Designing a minibinder against PTS mannose/fructose/sorbose transporter subunit IIB from Aerococcaceae

Target sequence: MGQINFARVDGRLIHGQVATGWSNSTGINTIYVVDNPTANDDFMKMLYVNLQNNYSFGIKVFTIEEVVQEWNDNEFGNDKVMLLFKDVDHAYETRKAGVPFEVLNVGGSPKTDDNKFVADSVALTEEQFNMLKNLNDEYNIDVFFQTMPSASKKKLSEVTY

Starting binder: MTKEERKAEKKFLRHIAKIVIKALQDMLESGNFDRKRFKNRAKHLIEILELLEEIEEEEKAEQ

Every structure and binding outcome here comes from computation, not measurement.

Round 1. Arg6Leu and Val20Ile changed the binder's first helix, where Arg6 had no stable contact and Val20 grazed the target's Met44 and Leu47. Predicted binding stayed about the same, and neither change was kept. Ile20 rested more fully against both residues, to no evident benefit, while Leu6 made no lasting contact.

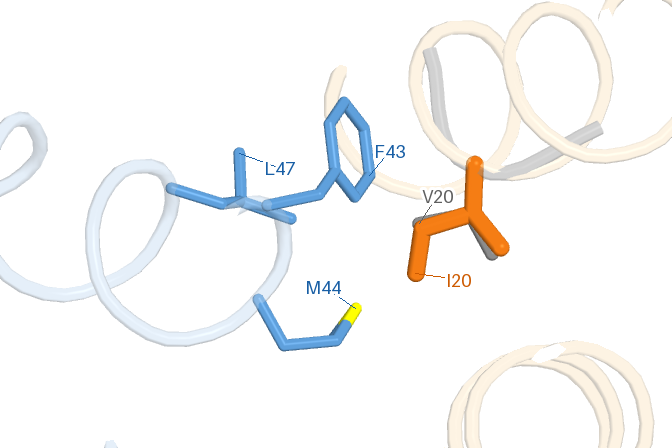
Val20Ile beside target Phe43, Met44 and Leu47, with the old side chain gray, the new one orange and target residues blue. Here and below, any dashes link polar atoms that lie close in one sampled model; the text goes by what most predictions agree on, which may be fewer bonds.

Round 2. Ile19Asp replaced a residue lying against target Phe43 and Leu47, and Lys43Glu removed a positive charge near target Lys86. The predicted interface was about as good as before, so the starting design stood. Asp19 only brushed Phe43, and Glu43 found no steady partner. Relief of repulsion may have offset the lost hydrophobic packing.

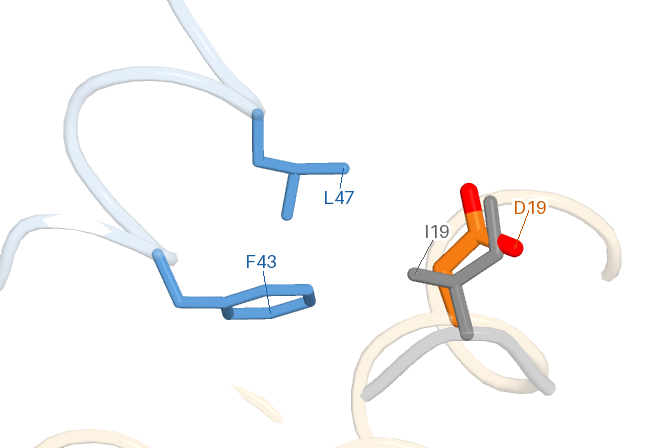
Ile19Asp with target Phe43 and Leu47.

Round 3. Phe12Ile altered a first-helix contact with target Leu51, and Glu47Asp shortened a second-helix acid paired with target Lys86. The modelled complex was far tighter, and this became the best design so far. Ile12 settled against target Asn54, Asp47 kept its salt bridge and also met target Arg12, and binder Arg37 gained a salt bridge to target Asp41. Smaller side chains may have let the helices seat better, though neither change was tested alone.

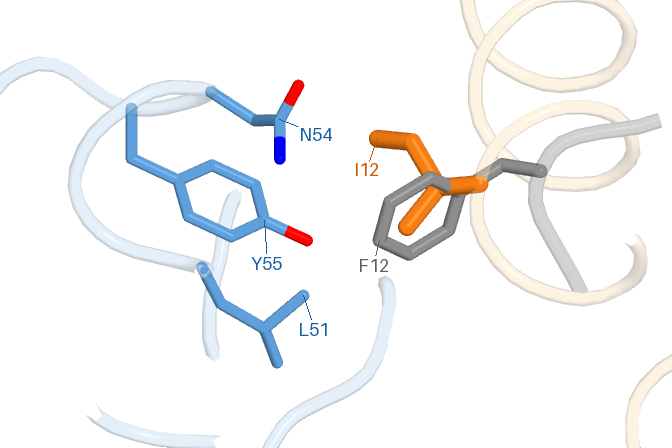
Phe12Ile among target Leu51, Asn54 and Tyr55.

Round 4. Asp47Tyr and Glu54Phe replaced the acids paired with target Lys86 and Arg12, respectively. Expected affinity fell sharply, and both changes were dropped. The rings only skimmed those residues, and binder Ile12 lost target Asn54. Removing both salt bridges from this basic patch, while adding bulk, probably explains the fall.

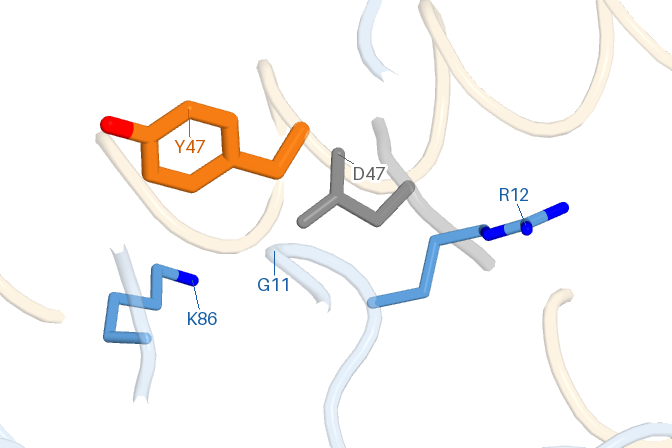
Asp47Tyr near target Gly11, Arg12 and Lys86.

Round 5. Arg37Leu removed a salt bridge to target Asp41 and a hydrogen bond to the backbone of target Asn40, while Glu54Val removed the bridge to target Arg12. The binder was predicted to bind about equally well, and the round 3 design stayed. Leu37 still leaned on Asp41, whereas Val54 had no steady contact. Apparently neither bridge was essential.

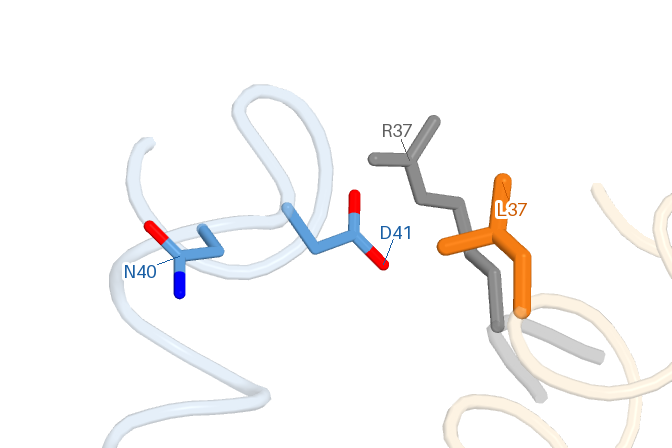
Arg37Leu beside target Asn40 and Asp41.

Round 6. Arg41Pro replaced a second-helix residue that paired with target Asp41 and lay across target Phe43 and Met44. It came with Glu54Asn, at the contact with target Arg12. The computed interface was much poorer than in the best design so far. The binder could not be placed reliably, but proline lacks a backbone amide hydrogen and plausibly disrupted the helix.

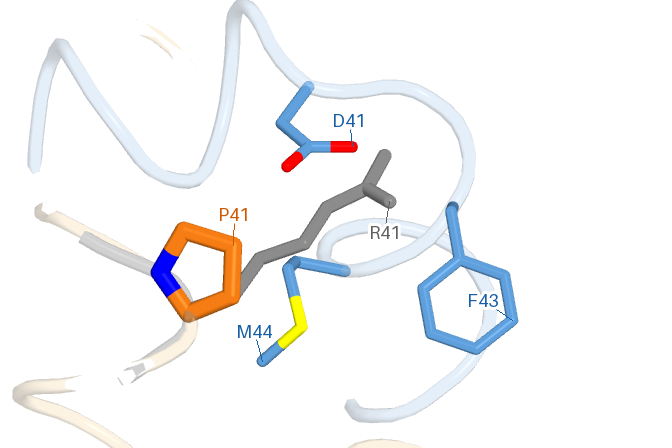
Arg41Pro, overlaid on the earlier design's pose, with target Asp41, Phe43 and Met44.

Round 7. Arg41Ser shortened that same arginine, and His44Ala removed a ring that hydrogen-bonded to target Thr38 and Tyr48 and nestled against Met44 and Tyr48. The complex was predicted to be much looser. Ser41 hardly reached Phe43 and Met44, Ala44 kept only Met44, and contacts elsewhere shifted, some toward target Leu13. These small residues probably left the middle of the interface underfilled.

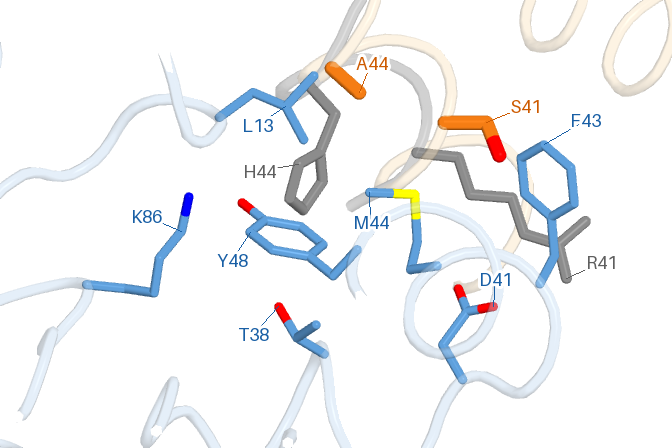
His44Ala and Arg41Ser with target Thr38, Asp41, Phe43, Met44 and Tyr48.

Round 8. Glu5Arg reversed a charge that grazed target Thr20, and Arg37Trp replaced the partner of target Asn40 and Asp41. Predicted affinity dropped steeply. No trustworthy pose emerged, so contacts cannot explain the loss. Since leucine had been tolerated at 37, tryptophan's bulk or the charge reversal seems likelier than the missing bridge.

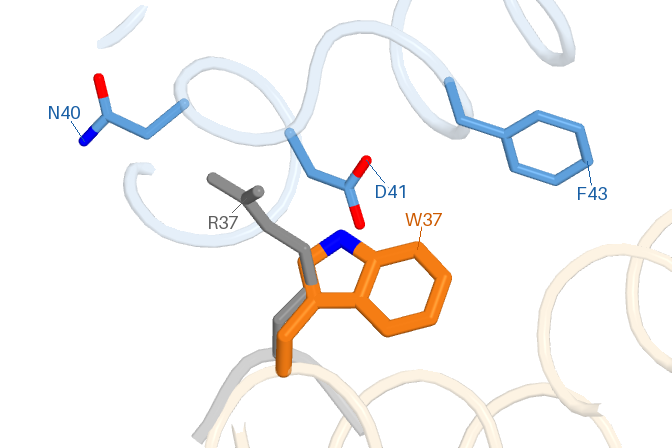
Arg37Trp, overlaid on the earlier design's pose, near target Asn40, Asp41 and Phe43.

Round 9. Glu9Tyr and Ile12Trp enlarged two first-helix residues, one hydrogen-bonded to the backbone of target Gly16 and the other touching target Asn54. Modelled binding was far worse. Tyr9 lost the hydrogen bond, Trp12 lay on target Leu51, and binder Ile16, Ile19 and Val20 each lost a hydrophobic contact. The rings may have levered the helix away.

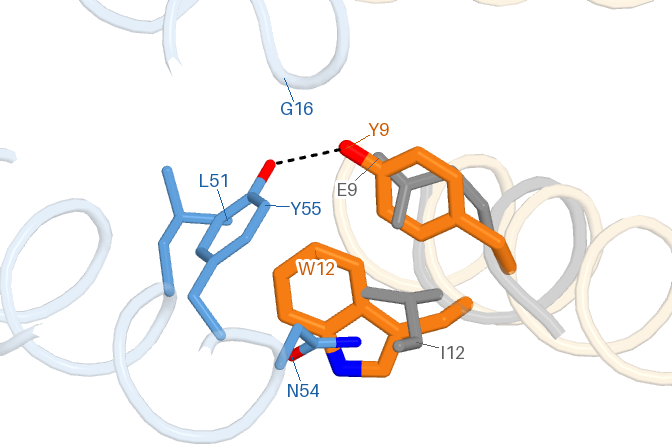
Glu9Tyr and Ile12Trp, with the old binder overlaid on the new pose, near target Gly16, Leu51, Asn54 and Tyr55.

Round 10. Glu50Ile and Leu51Tyr changed the second helix, where Glu50 brushed target Arg12 and Leu51 rested on Arg12 and His15. The predicted interface was poorer. Tyr51 kept that packing and added a hydrogen bond to His15, but Ile50 had no stable partner, binder Asp47 lost Arg12, and binder Arg37 lost its polar contacts. The larger ring may have nudged the whole helix.

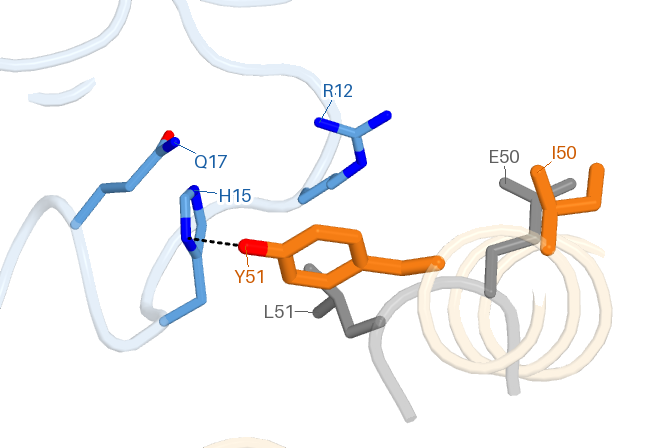
Leu51Tyr and Glu50Ile with target Arg12, His15 and Gln17.

Round 11. Leu51Ile and Glu54Gln altered the packing against target Arg12 and His15 and the salt bridge to Arg12. The modelled complex was looser. Ile51 held both contacts and Gln54 hydrogen-bonded to Arg12, but binder Asp47 slipped off that arginine. Losing the charge at 54 had been tolerated in round 5, so isoleucine's branching may have mattered.

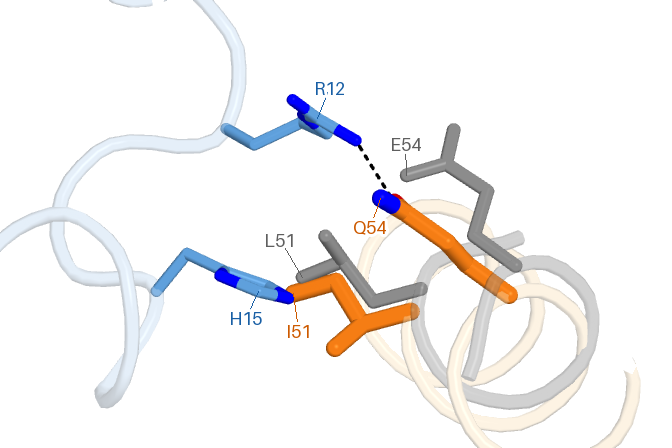
Leu51Ile and Glu54Gln beside target Arg12 and His15.

Round 12. Glu9His replaced the hydrogen-bond partner of target Gly16, and Arg41Lys changed the residue spanning target Asp41, Phe43 and Met44. Affinity was expected to be far lower. The pose was too uncertain to interpret, although histidine may be a poor substitute for a carboxylate accepting a backbone hydrogen bond.

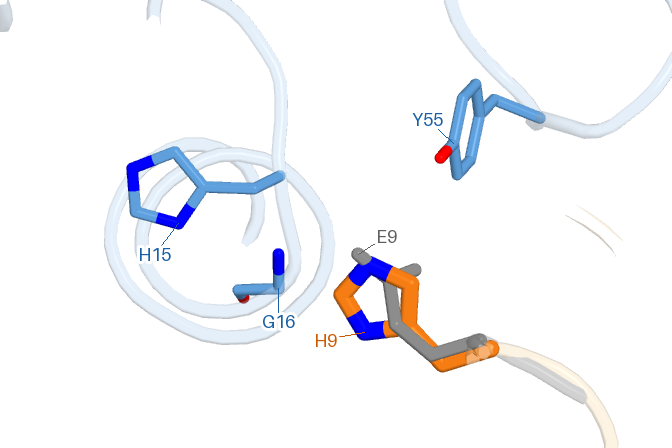
Glu9His, overlaid on the earlier design's pose, near target His15, Gly16 and Tyr55.

Round 13. Ile19Leu reshaped the contact with target Phe43 and Leu47, and Asn40Asp charged a residue resting on target Pro37. Predicted binding was essentially unchanged, and neither was kept. Both new residues touched those partners only lightly, suggesting, as round 2 did, that position 19 was forgiving.

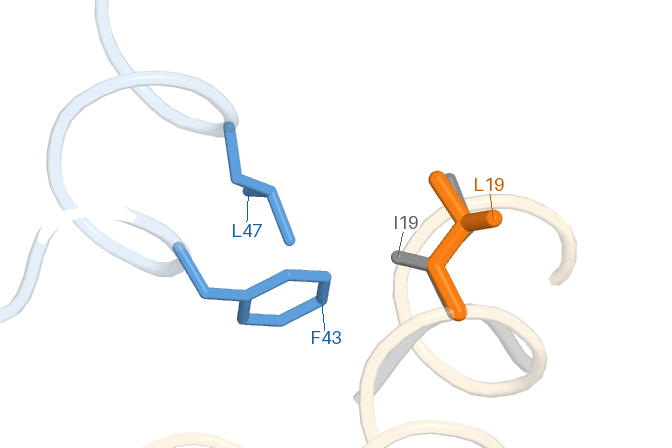
Ile19Leu with target Phe43 and Leu47.

Round 14. Ala23Gly removed a methyl group lying against target Phe43, and Leu51Asn put an amide against target Arg12 and His15. The computed interface about matched the best design so far, which stayed. Gly23 scarcely met Phe43, and binder Arg37 lost its salt bridge, but Asn51 kept both contacts and hydrogen-bonded to Arg12. Asparagine branches where leucine does, so shape may count for more than hydrophobicity here.

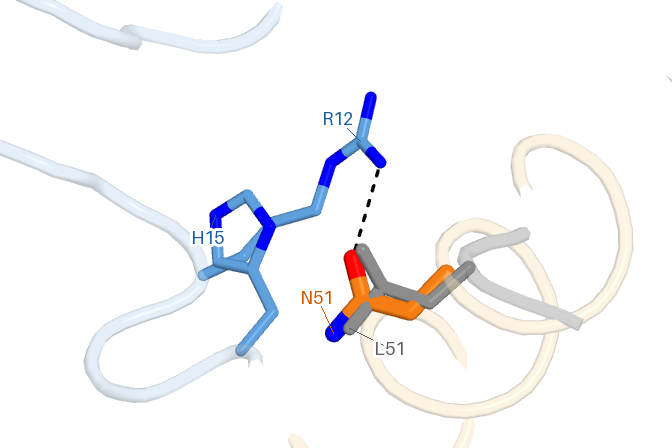
Leu51Asn beside target Arg12 and His15.

Round 15. Arg41Lys again replaced the arginine over target Asp41, Phe43 and Met44, now with His44Leu at the partner of target Thr38 and Tyr48. The complex was predicted to be looser. Lys41 retained only Phe43 and Leu44 only Met44, and binder Arg37 and Asp47 lost their salt bridges. The flat, hydrogen-bonding groups at 41 and 44 had probably helped position the helix.

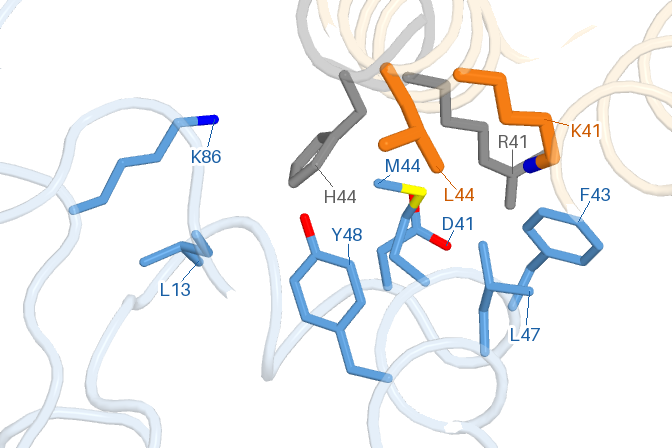
His44Leu and Arg41Lys with target Asp41, Phe43, Met44, Tyr48 and Lys86.

Round 16. Asn40Leu changed the residue on target Pro37, and Arg41Tyr the one covering target Asp41, Phe43 and Met44. Predicted affinity rose, and both changes were kept. Leu40 spread across Pro37, Asp41 and Met44, while Tyr41 hydrogen-bonded to Asp41 and lay against all three of the arginine's partners. Together they probably covered this largely hydrophobic patch better, outweighing a few contacts lost by binder Ile16, Val20 and Arg37.

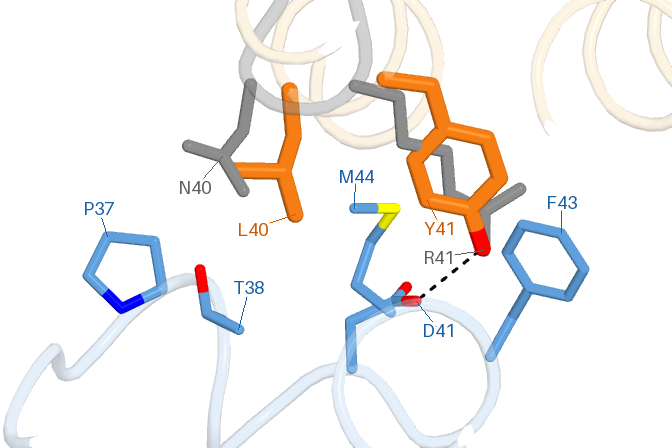
Arg41Tyr and Asn40Leu with target Pro37, Thr38, Asp41, Phe43 and Met44.

The best design overall carried Phe12Ile, Asn40Leu, Arg41Tyr and Glu47Asp. It had a confidently modelled interface and was predicted to bind far better than the starting binder.

Final binder: MTKEERKAEKKILRHIAKIVIKALQDMLESGNFDRKRFKLYAKHLIDILELLEEIEEEEKAEQ

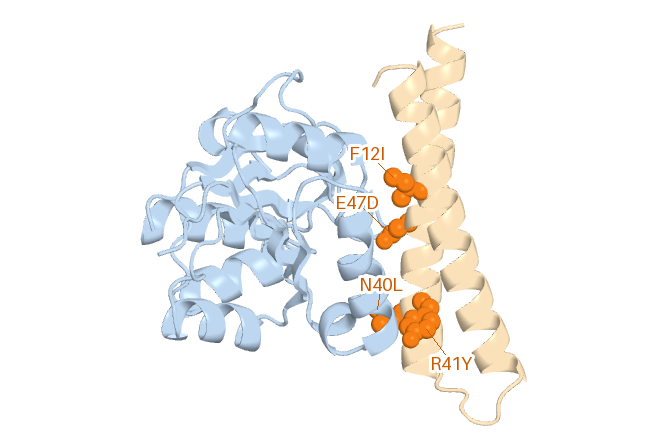
The final complex, with the target pale blue, the binder pale orange and side chains that differ from the start as orange spheres.

Because changes came in pairs, preferences at single positions remain inferences. The predictions favor a second helix that covers the target's Pro37, Asp41, Phe43 and Met44 with leucine at binder position 40 and a broad, hydrogen-bonding side chain such as tyrosine at 41, while His44 reaches target Thr38 and Tyr48. Facing the target's basic patch, they favor a short acid at 47 for Lys86 and Arg12, and a leucine-shaped residue at 51 for Arg12 and His15. On the first helix, they favor Glu9 at the backbone of target Gly16 and a compact hydrophobic residue at 12, with binder Ile16, Ile19 and Ala23 covering target Phe43 and Leu47.

Binder positions 19, 23, 37 and 54 tolerated some substitutions. The predictions argue against proline, serine or lysine at 41, against giving up His44, and against introducing rings at 9, 12, 37, 47, 51 or 54.